Minibinder variants against Exported protein from Pectobacterium

Sequence of the target, Exported protein: MKKAFVALCLGLCSLSVFAEKAPVRVQTRIASGNWYAGPYYPRISVTALTDSVVVKDIAVNRGNCQHLSKESWKPVRLRFGSSFETTFKSKNWGAACNVLEIIVETDQGIWEFQVE

Sequence of the starting binder: DSPAEARRRGIEEFVAIAQRVIESEGVDELDERIVRRYYRELRPVGEARGLSLRDIRHLVVDVIWEVIDERRRAAQ

All structures and binding outcomes described here came from computation, and none was measured.

Trial 1. The changes E23R and D62G gave a much tighter predicted binder than the starting design. Binder position 23, in helix 1, made no steady target contact before or after. In helix 3, Asp62 had hydrogen-bonded to target Tyr41 and rested against Trp93, whereas Gly62 only grazed them. The binder shifted, bringing its Trp65 against target Tyr41, Arg43 and Thr87, while its Arg7 and Asp69 lost hydrogen bonds. Removing the side chain at 62 probably let the helix settle into a better position. Both changes were kept in the working design.

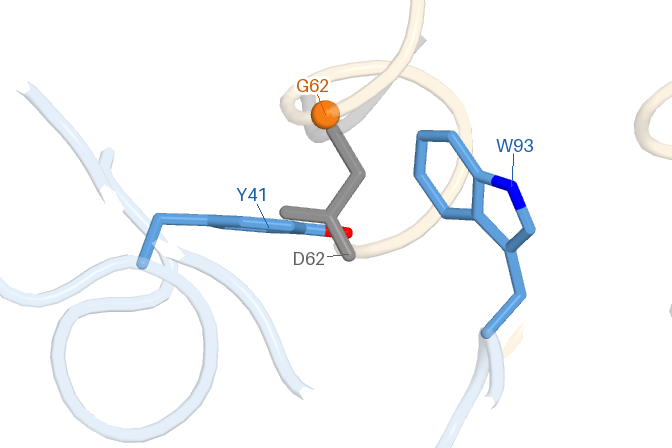
D62G near target Tyr41 and Trp93, with the old binder laid onto the new pose, the old side chain gray, the new residue orange and target residues blue. Throughout, dashed lines are the polar contacts of just the one model drawn; some don't hold up in repeat predictions, and the text doesn't count them.

Trial 2. Predicted affinity after L30V and V63L stood far below that of the working design. The binder's loop residue Leu30 had leaned on target Tyr36, which the shorter valine hardly reached. In helix 3, Leu63 met target Trp93 as Val63 had. Either lost hydrophobic contact or extra bulk beside the tryptophan could have been responsible.

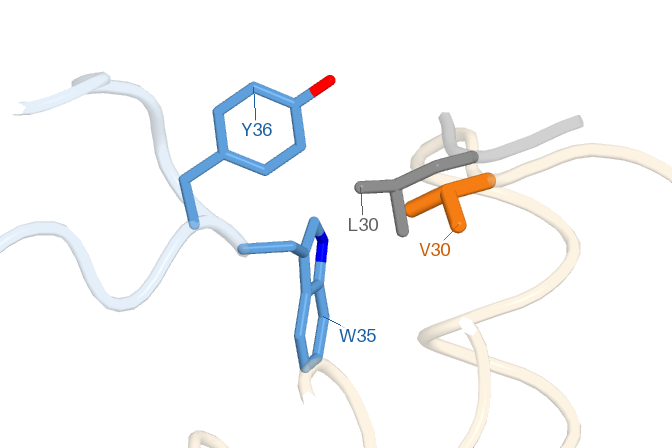
L30V beside target Trp35 and Tyr36.

Trial 3. With V63Y and E66D, modelled engagement of the target fell sharply. In binder helix 3, Val63 had lain against target Trp93, and Glu66 against Leu68 and Trp93. The variant could not be placed with confidence, so its contacts were unknown. A tyrosine ring may have been too large for the space, and aspartate too short to replace glutamate.

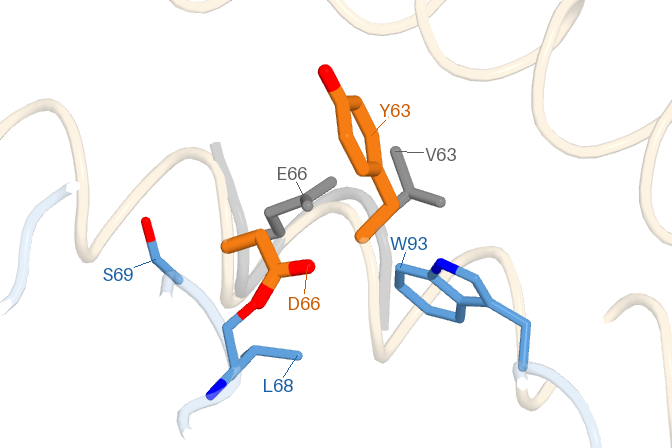
V63Y and E66D near target Leu68, Ser69 and Trp93, with the variant laid onto the earlier pose.

Trial 4. The R8Q variant was predicted to bind more tightly than the working design. Binder Arg8, in helix 1, had no lasting contact with the target, but Gln8 hydrogen-bonded to the backbone of target Trp93. The shorter, neutral side chain seemed better placed to add a polar link beside this hydrophobic patch. The change was carried forward.

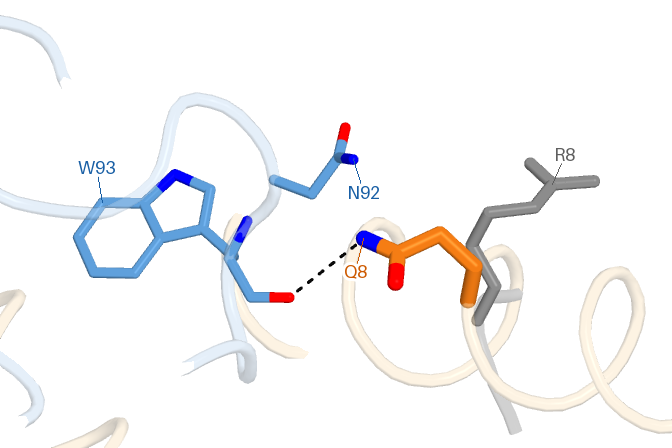
R8Q beside target Asn92 and Trp93.

Trial 5. The computed effect of W65L and D69H on binding was about neutral. In binder helix 3, Trp65 had covered target Tyr41, Arg43, Leu68 and Thr87, while leucine reached only Tyr41. Binder Asp69 had merely brushed the surface, but His69 lay against target Ser69 and hydrogen-bonded to Ser72 and Thr86. The gain may have offset the loss, and neither change was kept.

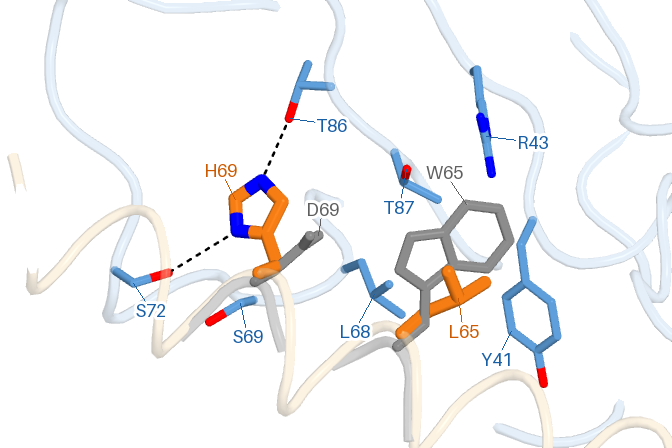
W65L and D69H among target Tyr41, Arg43, Leu68, Ser69, Ser72, Thr86 and Thr87.

Trial 6. Incorporating G62D and D69E greatly reduced predicted affinity. Binder Asp62 regained its hydrogen bond to target Tyr41, but the pose shifted and binder Gln8 lost its bond to the target backbone. Binder Glu69 bonded to the backbone of target Glu71, with their negative side chains close together. Both charge repulsion and displacement of helix 3 were plausible costs.

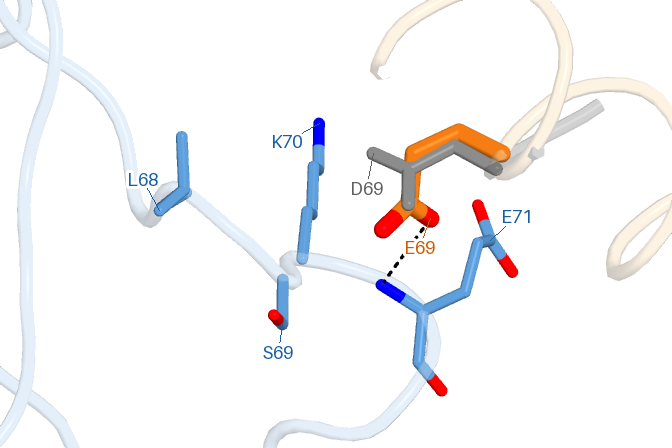
D69E near target Leu68, Ser69, Lys70 and Glu71, with the old binder laid onto the new pose.

Trial 7. The changes H58E and V61G, both in helix 3, gave a much looser predicted binder than the working design. Glu58 preserved the histidine's contact with target Tyr40 and its backbone hydrogen bond to Tyr41, but not its contact with Gly94. Binder Val61 had sat against target Trp35 and Ala37, whereas glycine scarcely met Trp35. Lost packing or a less stable helix could have explained the drop.

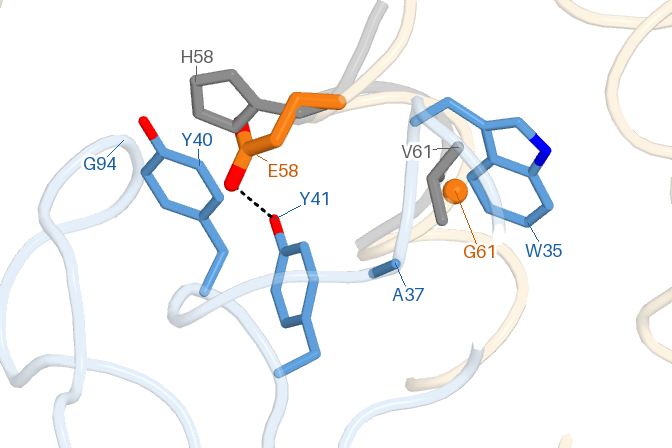
H58E and V61G among target Trp35, Ala37, Tyr40, Tyr41 and Gly94.

Trial 8. Computed affinity after E66M stood below that of the working design. Binder Met66 retained the glutamate's contacts with target Leu68 and Trp93 and added Ser69, so local packing did not explain the decline. Elsewhere, binder Arg73 reached target Lys74, binder Val61 left target Trp35, and binder Arg72 approached the similarly charged target Arg43. The latter two adjustments may have outweighed any benefit of a more hydrophobic side chain.

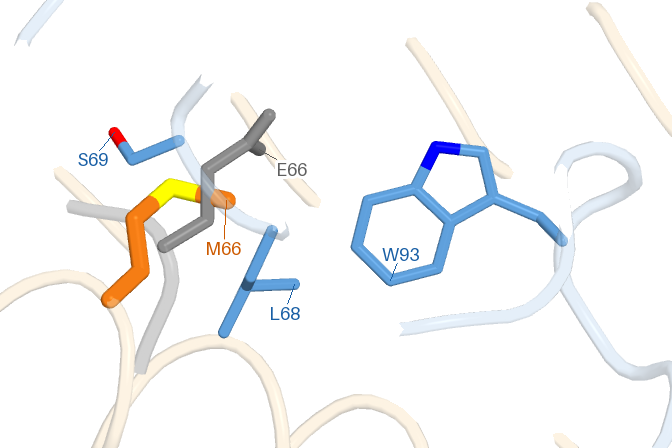
E66M beside target Leu68, Ser69 and Trp93.

Trial 9. With E32N, modelled engagement of the target remained about the same. In binder helix 2, Glu32 had hydrogen-bonded to target Asn34 and lain against Asn34 and Trp35. Asn32 bonded to Trp35 instead, while binder Leu30 lost contact with that ring. A negative charge at 32 therefore appeared dispensable. The working design retained glutamate.

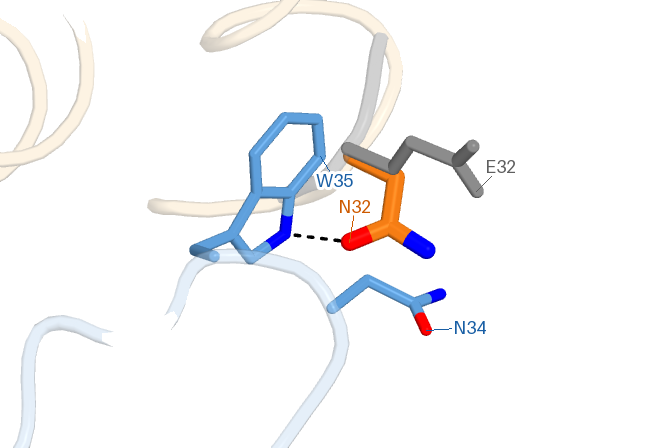
E32N beside target Asn34 and Trp35.

Trial 10. The V15I variant was predicted to bind more loosely than the working design. Both valine and isoleucine at this helix 1 position touched target Trp93. However, binder Gln8 lost its hydrogen bond to that residue's backbone, and binder Val61 came away from target Trp35. Accommodating the isoleucine against the ring may have nudged other contacts out of place.

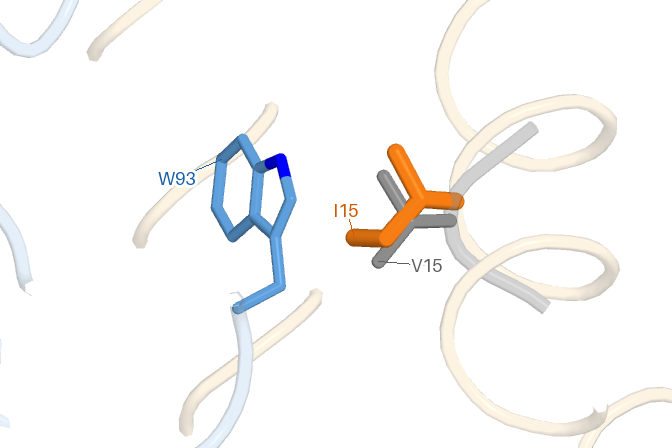
V15I beside target Trp93.

Trial 11. The computed effect of E32D and R73L on binding was favorable. Binder Asp32 kept the glutamate's contacts with target Asn34 and Trp35. Near the end of helix 3, Leu73 lay against target Ser72 and Trp73 and made a backbone hydrogen bond to Lys74, as arginine had. The differences arose elsewhere: binder Arg36 and Tyr39 replaced Leu30 and Val61 against target Trp35, and binder His58 gained a hydrogen bond to target Tyr41 as binder Trp65 left it. Aspartate may have drawn helix 2 closer, and leucine may have suited its aromatic neighbor, but neither was tried alone. Both were carried forward.

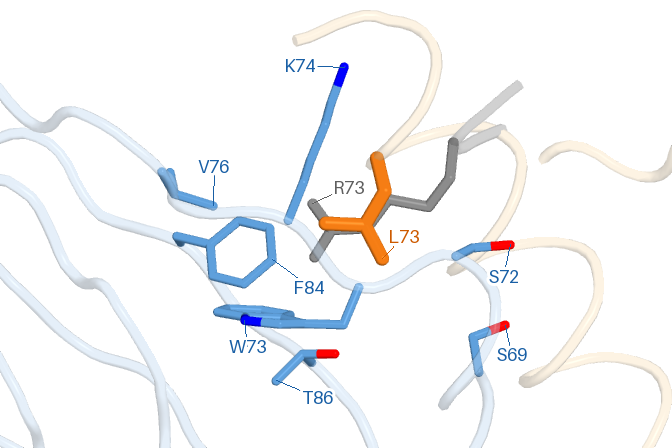
R73L among target Ser69, Ser72, Trp73, Lys74, Val76, Phe84 and Thr86.

Trial 12. Incorporating G62D and E66D lowered predicted affinity steeply. Binder Asp62 again bonded to target Tyr41, while the shortened Asp66 kept target Trp93 but lost Leu68. The pose shifted, and despite some new contacts, binder Gln8, Asp32 and His58 all lost hydrogen bonds. As in trial 6, aspartate at 62 seemed to gain local bonding at the expense of the wider interface.

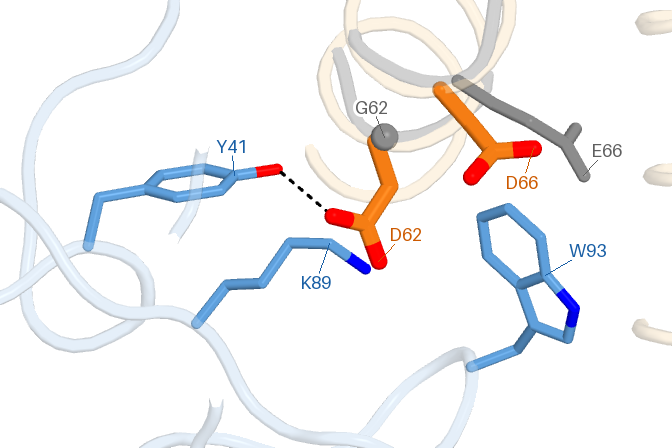
G62D and E66D near target Tyr41, Lys89 and Trp93, with the old binder laid onto the new pose.

Trial 13. The change R57K gave a binder predicted to be about as tight as the working design. In helix 3, Lys57 lay along target Trp35 as arginine had and also hydrogen-bonded to its backbone. Binder His58 and Glu70 lost packing against target Tyr41 and Ser72, respectively. Either long, positive side chain apparently suited the tryptophan, and Arg57 stayed.

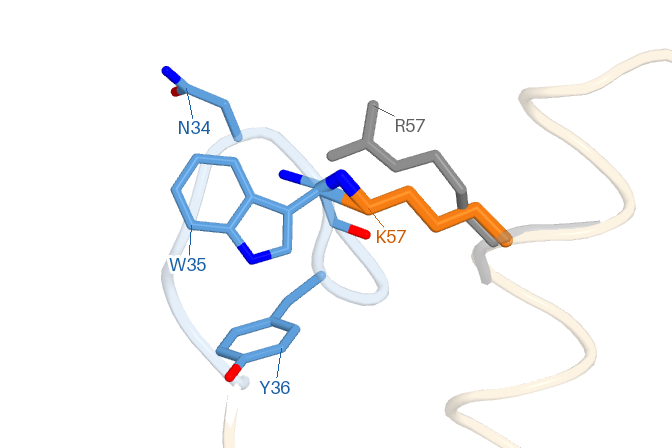
R57K beside target Asn34, Trp35 and Tyr36.

Trial 14. Predicted affinity after E66M and L73R stood far below that of the working design. Binder Met66 again added contact with target Ser69. Binder Arg73 held on to target Ser72 but lost Trp73 and the backbone bond to Lys74, and binder Asp69 lost hydrogen bonds to target Thr86 and the Thr87 backbone. E66M had already been unfavorable alone, and loosening at the end of helix 3 probably added to the cost.

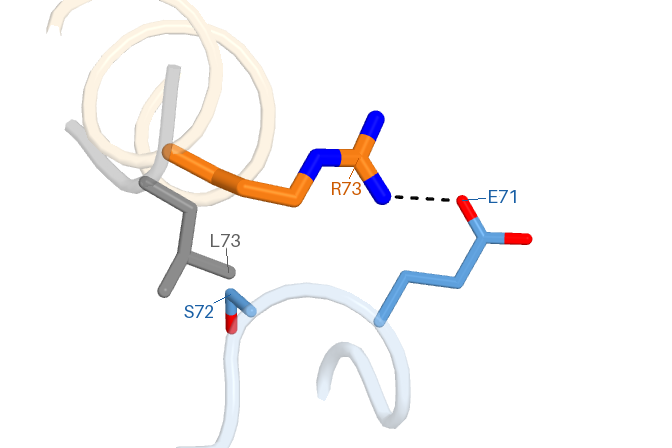
L73R near target Glu71 and Ser72, with the old binder laid onto the new pose.

Trial 15. With Y39M and L73F, modelled engagement of the target weakened. In binder helix 2, Tyr39 had rested on target Trp35, but methionine found no steady partner. Nearby, binder Arg36 left that ring and Asp32 lost its bond to target Asn34. Binder Phe73 kept target Ser72 and Trp73 and reached Thr86, yet lacked the backbone bond to Lys74. Poorer enclosure of Trp35 or excess bulk at 73 could have been the cause.

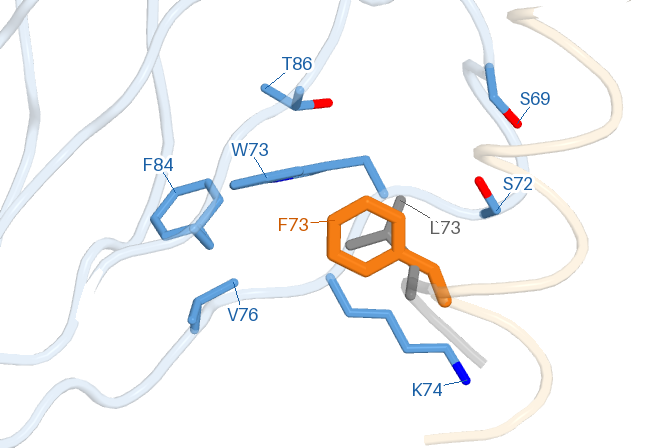
L73F among target Ser69, Ser72, Trp73, Lys74, Val76, Phe84 and Thr86.

Trial 16. The computed effect of W65Y on binding was negligible. Binder Tyr65 retained the tryptophan's contacts with target Arg43 and Thr87 and added Ala31 and Tyr41, while binder His58 lost its packing against Tyr41. Either aromatic ring seemed able to cover this stretch of the target's strands. The working design kept Trp65.

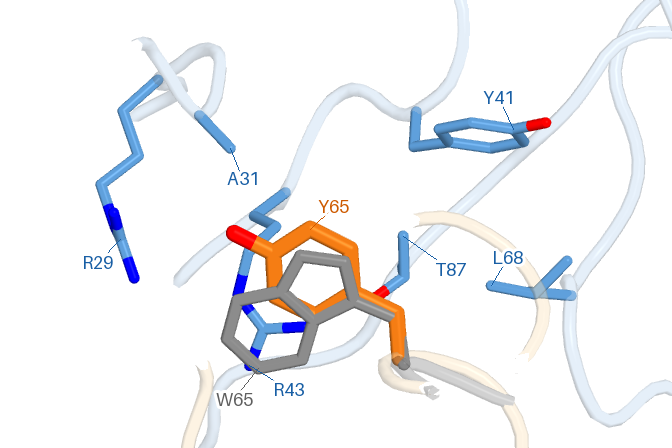
W65Y among target Arg29, Ala31, Tyr41, Arg43, Leu68 and Thr87.

Trial 17. Incorporating V15Y and H58V left predicted affinity essentially unaltered. Binder Tyr15 gave up the valine's contact with target Trp93 and only skimmed Leu68, and binder Gln8 and Val63 also lost their hold on Trp93. Binder Val58 reached that tryptophan and kept the packing and backbone bond around target Tyr40 and Tyr41, though not the histidine's side-chain bond or its contact with Gly94. The two changes may have compensated for each other, and neither was kept.

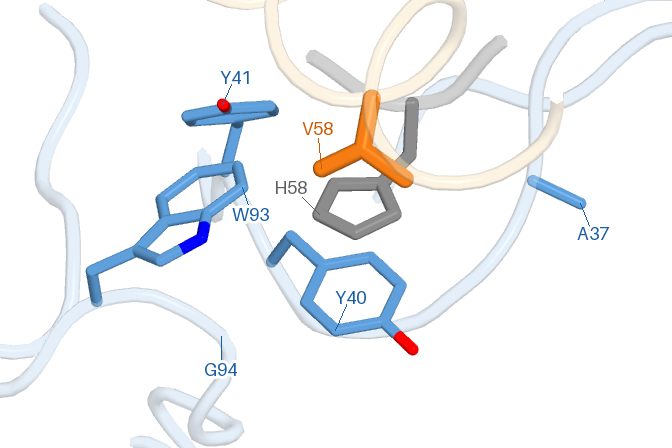
H58V among target Ala37, Tyr40, Tyr41, Trp93 and Gly94.

The best design overall came from trial 11 and carried R8Q, E23R, E32D, D62G and R73L. Its interface was modelled with confidence, and it was predicted to bind far more tightly than the starting design.

Final sequence: DSPAEARQRGIEEFVAIAQRVIRSEGVDELDDRIVRRYYRELRPVGEARGLSLRDIRHLVVGVIWEVIDERRLAAQ

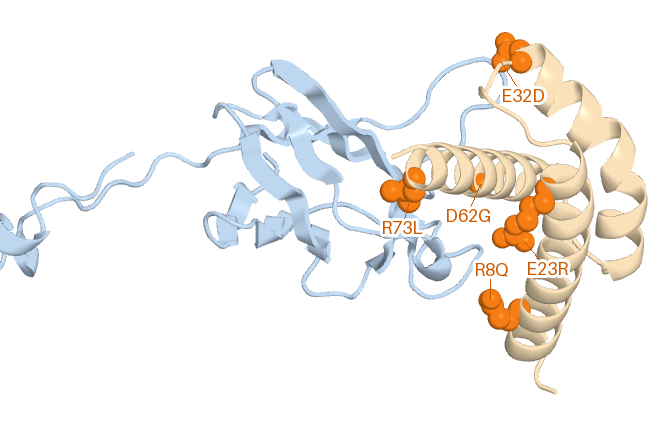
The final complex, with the target pale blue, the binder pale orange and the side chains that differ from the start as orange spheres.

The predictions favored a binder that surrounded two of the target's loop tryptophans. Target Trp93 was met by the aliphatic binder residues Ile11, Val15, Leu59 and Val63, with Glu66 alongside and Gln8 bonding to its backbone. Target Trp35 was enclosed by binder Asp32, Val35, Arg36, Tyr39 and a long, positive side chain at 57.

Along binder helix 3, the favored arrangement had His58 against target Tyr40 and Tyr41, glycine at 62, and an aromatic ring at 65 over target Arg43 and Thr87. Binder Asp69 formed a salt bridge with target Arg43 and bonded to Thr86 and Thr87, while binder Leu73 lay against target Ser72 and Trp73.

The predictions disfavored isoleucine at 15 and methionine at 66, each tried alone. Evidence from paired changes also argued against aspartate at 62 or 66 and larger residues at 63, and more tentatively against trimming the side chains at 30 and 61 or placing glutamate at 69, near target Glu71. An added local contact was a poor guide to predicted affinity when the rest of the interface moved to accommodate it.